Nanobody variants against a YugN-like family protein

The target is a YugN-like family protein from Priestia: MKFEYAKFDSLKVDLDLLDEIMHQFGLVRAGQWDYERVTYDRKFEFQRDTFYLRVQGHAISGDVGGRHAVIHLMTPLLGKHYYPHGVEYGDGEYFPPSLVEQCEKILTQIKSQLETVQL

The starting nanobody, numbered sequentially along its chain, is: QVQLVESGGALVQPGGSLRLSCAASGFTSAIKLMRWYRQAPGKEREWVAGILSRSGRTSYEDSVEGRFTISRDDARNTVYLQMNSLKPEDTAVYYCAAIVIRPGLPAYQYWGQGTQVTVSS

Computed backbone of the complex, before any changes:
């Protein structure tokens, strides 16, 4: 599912500060070989299912390897992991309401922090 | 826990230059971003420039870009604002701000007392 209500696509943040804030909320950066895009994931276990809260962004200045990049964030995603096929982020997927609420609270807190540190 | 002291404000003629300083003390290791703001009489405080503590990346408000330069001296815990080609509309109290981020706490912005810059017309 998409969290379009969160309006993350308005955010432009320095990569160093983005990394620090995302890690405070348990989102771990992946894709170390992507020069233009960053991906942050937080794993959730709910009953027997695994879910990922995903925040992505792309470099609008500099590159990810240089640590001087400015990242324009994209709309956050919630996906369900289907072993062994991977994570499905599509709109037709069911997500537990309590998990959706938890993710919305996390995203609200993240957005507030990122707005404070934008250049 | 962070104290900021601005200095260098003065009366200057249009076209002149000034260098402002902001000395930080206290728990300075948690400072992630330093900013300059200004407030003209009867107006709201506006952002002027910023510098990231780790990378040193800078950013400027459009009306000052190309005229003002923010810089840093880590050994002195001091941030500077070099102001060139000053105009009467640059007349304001200039404030330094430091944004602190610590694990488990919201970001917090500390303020200095301000330094007066007057560009005579």
């Amino acid at each position: 599912m998409k969290f379009e209500y969160a309006k993350f696509d308005s955010l432009k943040v320095d990569l160093d500060l983005l990394d620090e804030i995302m890690h405070q909320f348990g989102l771990v950066r992946a894709g170390q070989w992507d020069y233009e895009r960053v991906t942050y994931d937080r794993k959730f276990e709910f009953q027997r299912d695994t879910f990922y809260l995903r925040v992505q962004g792309h470099a609008i200045s500099g590159d990810v390897g240089g640590r001087h990049a400015v990242i324009h964030l994209m709309t956050p995603l919630l996906g369900k992991h289907y072993y062994p096929h991977g994570v499905e982020y599509g709109d037709g997927e069911y997500f537990p309401p309590s998990l959706v609420e938890q993710c919305e609270k996390i995203l609200t807190q993240i957005k507030s922090q990122l707005e404070t540190v934008q250049l | 826990q962070v104290q900021l002291v601005e200095s260098g404000g003065a009366l200057v003629q249009p076209g002149g230059s000034l260098r402002l300083s902001c000395a930080a003390s206290g728990f300075t290791s948690a400072i992630k971003l330093m900013r300059w703001y200004r407030q003209a009489p009867g107006k709201e405080r506006e952002w002027v420039a910023g510098i990231l503590s780790r990378s040193g990346r800078t950013s400027y408000e459009d009306s000052v870009e190309g005229r003002f330069t923010i810089s840093r001296d880590d050994a002195r815990n001091t941030v500077y604002l070099q102001m060139n080609s000053l105009k009467p509309e640059d007349t304001a109290v200039y404030y330094c701000a430091a944004i602190v981020i610590r694990p488990g706490l919201p970001a917090y912005q500390y303020w200095g007392q301000g330094t007066q810059v007057t560009v005579s017309s």

Every structure here is a computed model, and every binding outcome is a prediction drawn from those models rather than a measurement.

Round 1. In this model, Arg54Lys appears to leave the binder no better or worse at binding the target. Arg54, in CDR2, sits near the like charge of target Arg67. Lysine keeps that awkward neighbour but packs against target Asp16 and forms a salt bridge with it. Meanwhile binder Arg57 trades its bridge to target Asp14 for a hydrogen bond to target Ser61. Gain and loss may cancel, and the starting design remains the template.

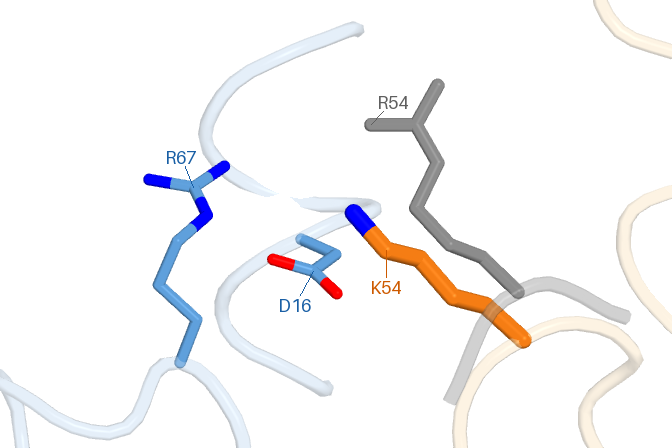
Arg54Lys, with the old side chain in gray, the new one in orange, and target Asp16 and Arg67 in blue. In every panel, a dashed line is a polar contact in that particular model; only those that persist from model to model count as bonds in the text.

Round 2. The predicted verdict on Ile101Arg is a large setback. Ile101, in CDR3, rests against target Ile21 on a helix, and with arginine there the binder cannot be placed reliably. A long, charged side chain probably suits this hydrophobic contact poorly. The template keeps isoleucine.

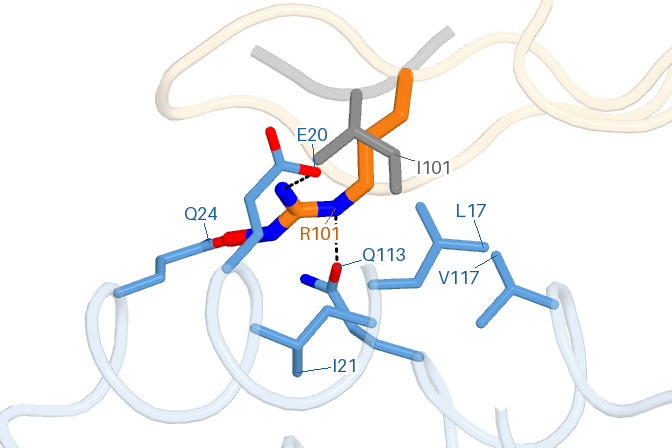
Ile101Arg among target Leu17, Glu20, Ile21 and Val117.

Round 3. What Arg57Met + Ile99Asn + Ala107Asn produces is weaker predicted binding. Arg57 pairs with target Asp14, hydrogen-bonds to the backbone of target His68, and lies against His68, Val70 and Leu119. Ile99 grazes target Thr116 and Val117, while Ala107 touches target Thr116 and bonds through its own backbone to target Gln113. The variant gives no dependable complex, so blame cannot be apportioned, and all three changes are dropped.

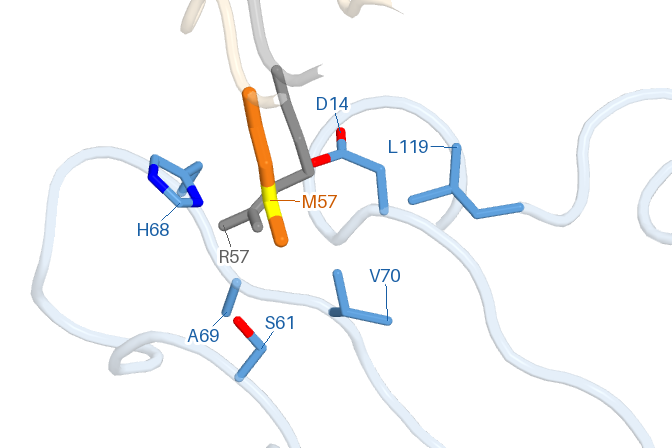
Arg57Met with target Asp14, His68, Val70 and Leu119.

Round 4. Variant Gln109Arg behaves as an improved binder in the model. Gln109, in CDR3, has no stable partner, whereas arginine hydrogen-bonds to the backbone of target Thr116 and Gln118, plausibly thanks to its longer reach and multiple donors. The binder also shifts. In CDR1, Leu33 moves from target Val117 onto Asp14 and Leu17, and Arg35 gives up the backbone of target Thr116 for a salt bridge with target Asp14, which binder Leu52 no longer touches. This variant becomes the template.

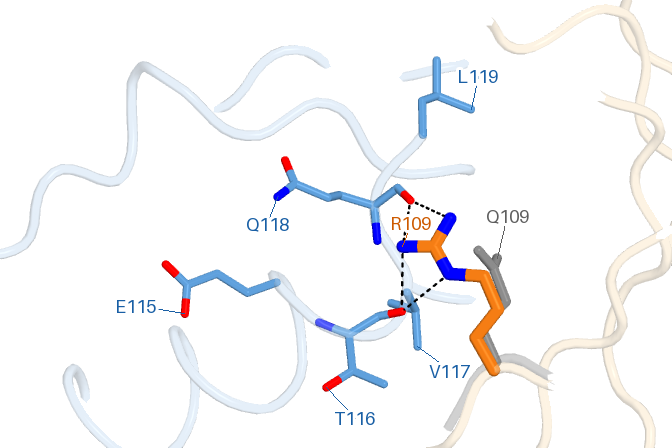
Gln109Arg beside target Thr116 and Gln118, with the old binder superposed on the new pose.

Round 5. In this model, Lys32Arg + Ser55Gly + Ile99Thr appears to leave the binder far worse at binding. In the template, Lys32 forms a salt bridge with target Glu20, Ser55 has no consistent contact, and Ile99 sits against target Leu17 and Val117. The variant has no trustworthy placement and is set aside. A smaller, more polar residue at 99 could weaken that hydrophobic packing, though the other changes may contribute.

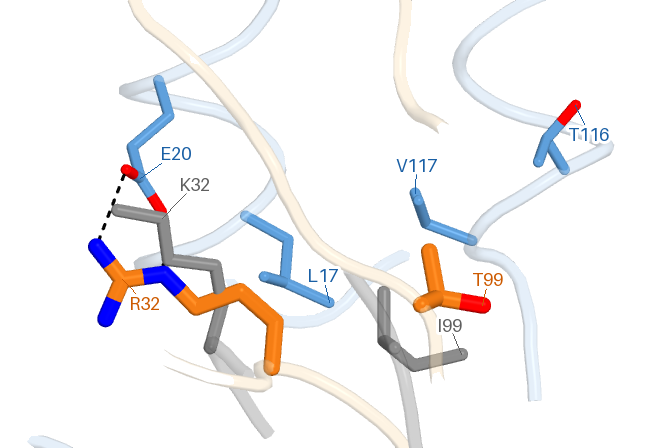
Lys32Arg and Ile99Thr with target Leu17, Glu20, Thr116 and Val117.

Round 6. For Arg57Glu, the prediction is a large setback. Arg57 now lies along a target loop, touching Arg67 and His68 and hydrogen-bonding to the backbone of Gly66. With glutamate, the model finds no convincing way to dock the binder. The contacts do not explain so large a drop, since an acid might have paired with target Arg67. The template stands.

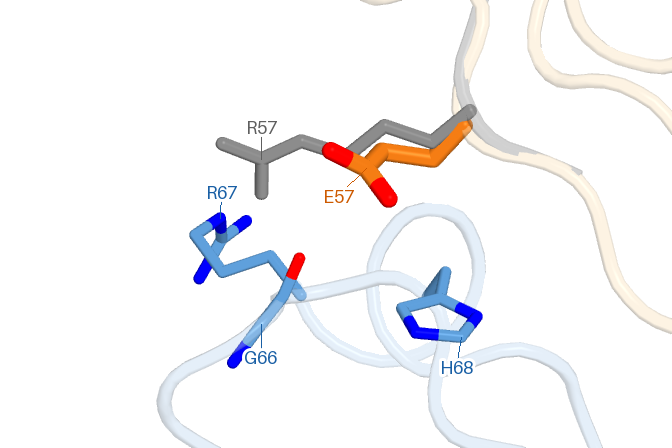
Arg57Glu near target Gly66, Arg67 and His68, with the variant superposed on the earlier pose.

Round 7. What Arg35Asn + Arg57Lys + Arg109Ser yields is much weaker computed binding. Arg35 ties together target Asp14, the backbone of Val117 and Gln118, and the side chain of Leu119. Arg109 holds the backbone of target Thr116 and Gln118, and Arg57 that of target Gly66. No reliable complex emerges without them. Asparagine and serine are probably too short for those bonds, but no change is tested alone here, and none is kept.

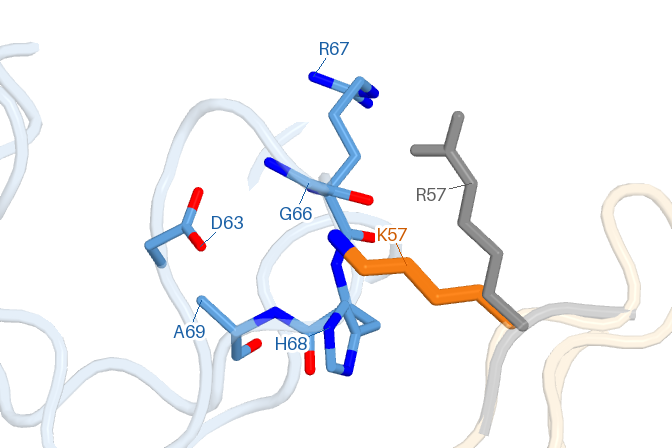
Arg57Lys near target Gly66, Arg67 and His68, with the variant laid over the earlier pose.

Round 8. Variant Arg57Phe + Pro103Tyr + Arg109Asn is modelled as a compromised binder. Phe57 keeps only target His68 from the arginine's loop contacts. Tyr103 reaches target His23, where proline merely brushed target Gln24, and Asn109 loses both bonds to the target backbone. The binder slides toward its starting contacts: Arg35 leaves target Asp14 for the Thr116 backbone, and Leu33 comes off target Asp14 and Leu17. That rearrangement may account for the loss, and the template is unchanged.

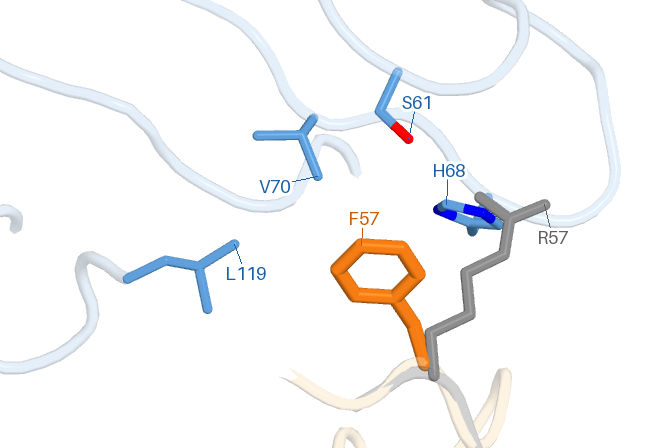
Arg57Phe with target His68, Val70 and Leu119, the old binder superposed on the new pose.

Round 9. In this model, Leu33Tyr + Arg57Asp + Ala107Gln seems to make binding far worse. The changes replace Leu33 against target Asp14 and Leu17, Arg57 along target Gly66 to His68, and Ala107 against target Thr116. Extra bulk at 33 or 107 could crowd the interface, but the variant's position is too uncertain to tell. None is carried forward.

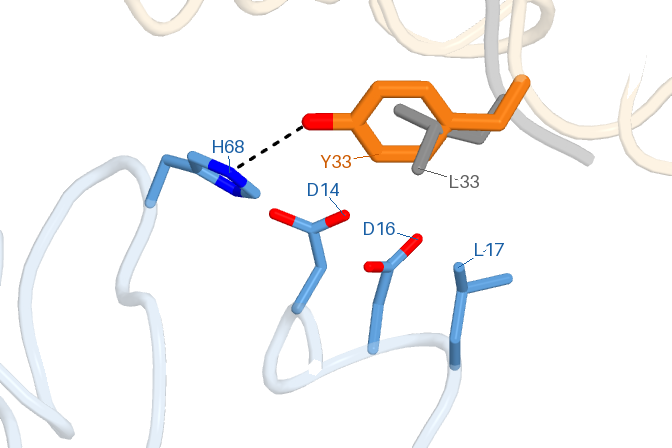
Leu33Tyr with target Asp14, Asp16, Leu17 and His68.

Round 10. The computed result for Leu33Ile + Arg57Gln + Tyr108Ala is an improvement. Ile33 covers target Asp14 and Leu17 just as leucine did. Gln57 retains target His68 while letting go of Gly66 and Arg67, and binder residue 108 only skims target Thr116 before and after. With no new contact, the source of the gain is unclear. All three changes enter the template.

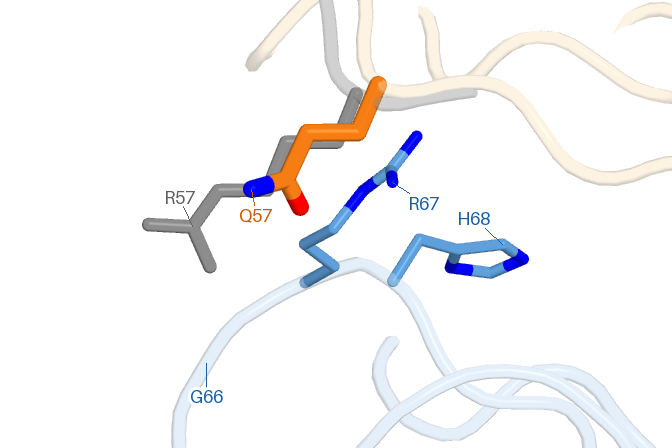
Arg57Gln beside target Gly66, Arg67 and His68.

Round 11. What Gln57Phe produces is much weaker predicted binding. The ring keeps target His68 and adds target Val70, but the binder moves. Although Ile33 gains target Val117, Ile99 loses it, and Arg35 exchanges its bridge to target Asp14 and its packing on Leu119 for a bond to the Thr116 backbone. The extra local packing seems to cost more valuable contacts elsewhere, and the template keeps Gln57.

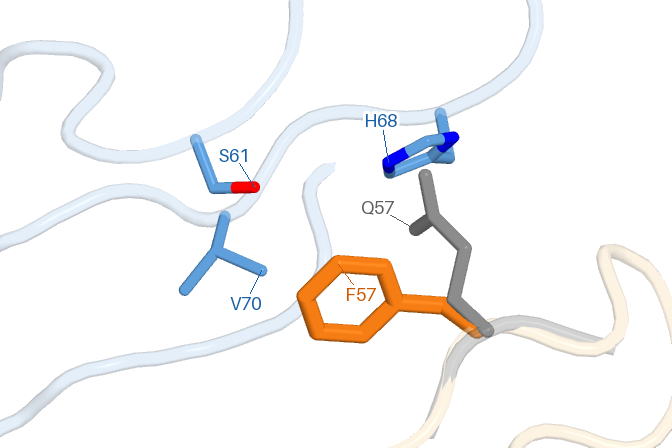
Gln57Phe with target Ser61, His68 and Val70, the old binder laid over the new pose.

Round 12. Variant Gln57Tyr behaves as a severely compromised binder in the model. Tyrosine spreads over target His68, Val70 and Leu119, where glutamine touched only His68. Again the binder shifts and Arg35 loses target Asp14 and Leu119, and this time framework Trp47 also parts from target Leu119. An aromatic ring at 57 apparently draws the binder into a less favourable seating. The change is discarded.

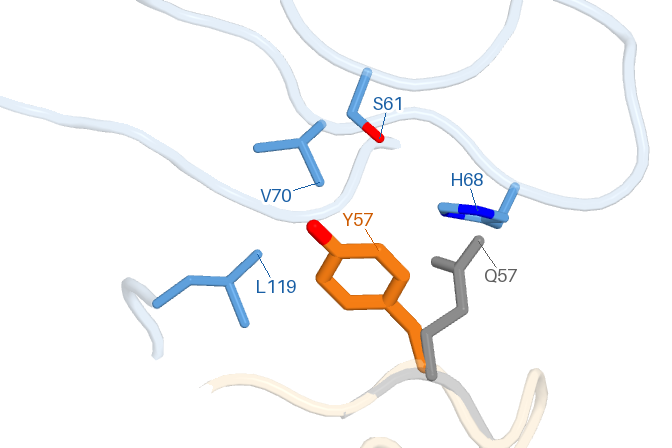
Gln57Tyr with target His68, Val70 and Leu119, the old binder superposed on the new pose.

Round 13. In this model, Ile99Tyr appears to leave the binder much poorer at binding the target. Isoleucine contacts target Val117, whereas tyrosine settles on target Leu17 in a displaced complex. Arg35 picks up a salt bridge with target Asp16 but releases the backbone of target Val117 and Gln118, and Lys32 loses its bridge to target Glu20. The ring is probably too large for this spot, and Ile99 stays.

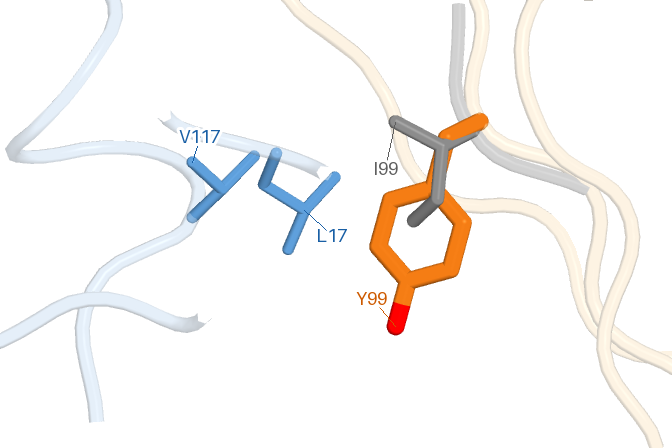
Ile99Tyr with target Leu17 and Val117, the old binder laid over the new pose.

Round 14. For Arg35Lys + Arg102Ser + Leu105Met, the prediction is a major setback. Of Arg35's contacts, lysine keeps only the bond to the backbone of target Gln118. Ser102 gains a main-chain hydrogen bond to target Gln24, and residue 105 remains peripheral. As the binder shifts, Ile99 leaves target Val117 and Arg109 loses target Gln118. I suspect position 35, since one amine cannot span as many partners as a guanidinium group, but this round does not isolate it. The template holds.

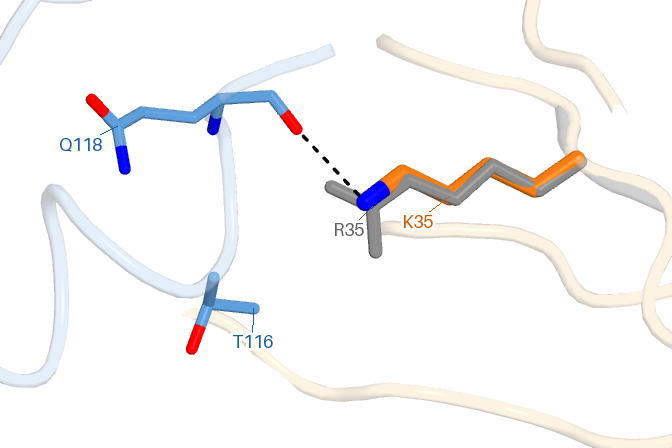
Arg35Lys with target Thr116 and Gln118, the old binder superposed on the new pose.

Round 15. What Ile101Ser brings is far weaker modelled binding. In this template Ile101 nestles among target Leu17, Glu20, Ile21 and Val117. Serine replaces all that packing with a hydrogen bond to Glu20, and binder Ala107 loses its hold on target Gln113 and Thr116. Together with round 2, this suggests that the site needs nonpolar bulk, for which a polar bond is a poor substitute. Isoleucine is retained.

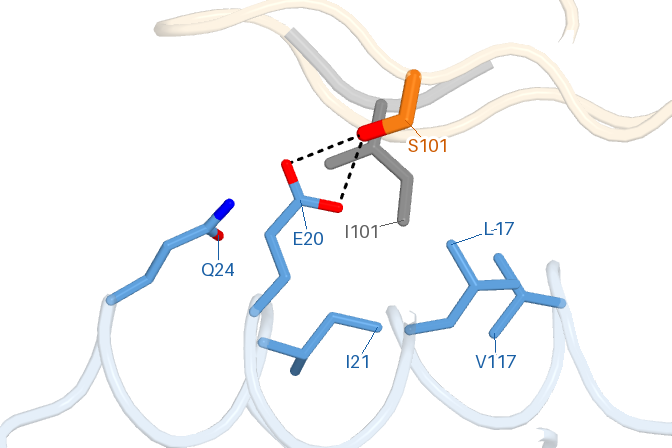
Ile101Ser among target Leu17, Glu20, Ile21 and Val117.

Round 16. Variant Lys32Arg + Ile33Ser + Gln57Arg is predicted to be an improved binder. Arg32 preserves the lysine's contact with target Leu17 and its salt bridge to target Glu20, and now packs along that glutamate too. Ser33 gives up the isoleucine's packing on target Asp14 and Leu17, only brushing the latter, while binder Leu52 gains contact with Asp14. Arg57 rests on target His68 as glutamine did. Fuller engagement of Glu20 may help, but the credit belongs to the set, which becomes the template.

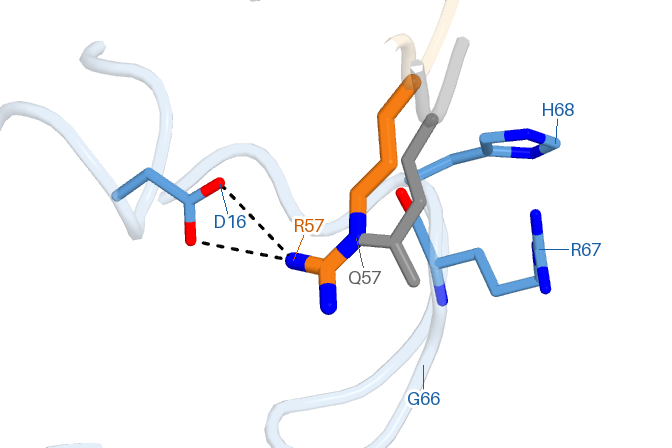
Gln57Arg with target Asp16, Gly66, Arg67 and His68.

Round 17. In this model, Arg57Asp + Arg102Lys + Pro106Ala appears to leave binding about where it was. Asp57 keeps target His68 and adds packing and a salt bridge with target Arg67. Lys102 loses a glancing contact with target Gln24, and residue 106 stays at the fringe of target Gln113. An acid at 57 is therefore tolerated in this setting, unlike in round 6, but the set brings no net gain and is not adopted.

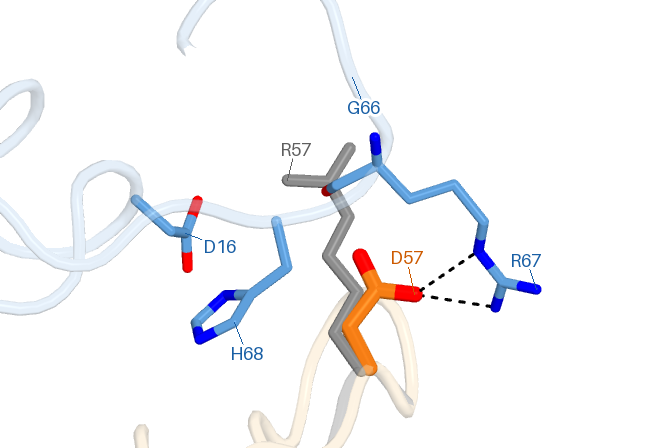
Arg57Asp with target Asp16, Gly66, Arg67 and His68.

Round 18. The predicted verdict on Ile101Phe + Ala107Val + Arg109Ala is a setback. Phe101 holds target Leu17, Glu20 and Ile21 but not Val117, while Val107 keeps its backbone bond and extends its packing from target Thr116 to Gln113 and Val117. Ala109 cannot make the arginine's bonds to target Thr116 and Gln118, and framework Tyr37 loses target Leu119. These losses seem to outweigh the gains, which include a bridge from Arg32 to target Asp16. The template is unchanged.

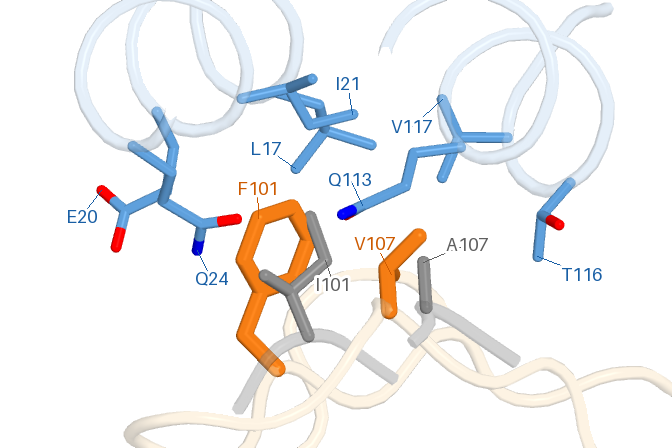
Ile101Phe and Ala107Val with target Leu17, Glu20, Ile21, Gln113, Thr116 and Val117.

Round 19. What Ser55Tyr produces is essentially unaltered predicted binding. Ser55, in CDR2, only just reaches target Asp16, and tyrosine finds no lasting partner. The position probably faces mostly solvent, where a ring neither helps nor hinders. Serine stays.

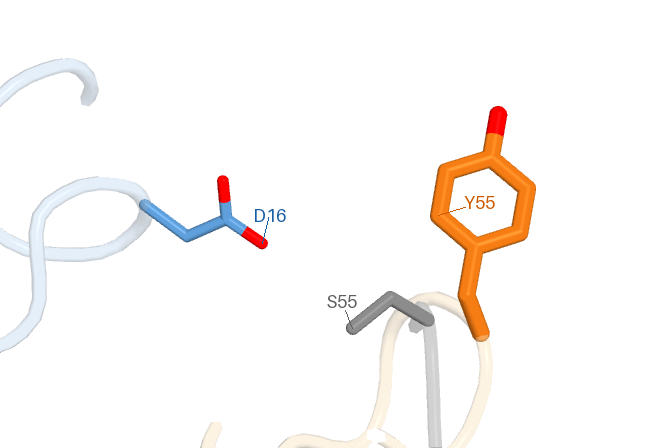
Ser55Tyr near target Asp16.

The best design overall is the template from round 16. It differs from the start by Lys32Arg + Leu33Ser + Tyr108Ala + Gln109Arg, with position 57 back at arginine. Its interface is modelled with confidence, and it is predicted to bind far better than the starting nanobody.

Its sequence is: QVQLVESGGALVQPGGSLRLSCAASGFTSAIRSMRWYRQAPGKEREWVAGILSRSGRTSYEDSVEGRFTISRDDARNTVYLQMNSLKPEDTAVYYCAAIVIRPGLPAARYWGQGTQVTVSS

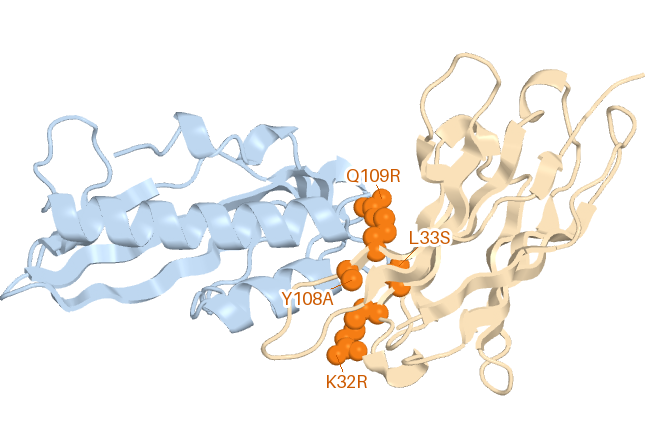
The whole final complex, with the target in pale blue, the binder in pale orange, and side chains that differ from the start as orange spheres.

Against this target, the predictions favor an aliphatic core flanked by arginines. Binder Ile101 covers the helical patch of target Leu17, Ile21 and Val117, with binder Ile99 also on Val117 and binder Ala107 against target Gln113 and Thr116. Arg35 and Arg109 supply long hydrogen-bond donors to the target's C-terminal backbone, and Arg109 is the only change that improves predicted binding when made alone. The target's acids are met by positive charge, Asp14 by binder Arg35 and Glu20 by binder Arg32 and Arg54. Framework Tyr37 and Trp47 offer aromatic surfaces to target Leu119, and binder Leu52 lies over target Asp14 and Asp16.

There is more latitude at the edges. Binder position 55 accepts a ring, and well-ranked designs carry leucine, isoleucine or serine at 33 and arginine, glutamine or aspartate at 57, depending on the surrounding sequence. The predictions disfavor charged or small polar residues at 101, tyrosine at 99, aromatic rings at 57 and, in the one setting tried, glutamate there. Every combination that removes Arg35 or Arg109 also ranks lower. Above all, they argue against gaining a local contact at the price of a shift that pulls binder Arg35 away from target Asp14 or the target's C-terminal backbone.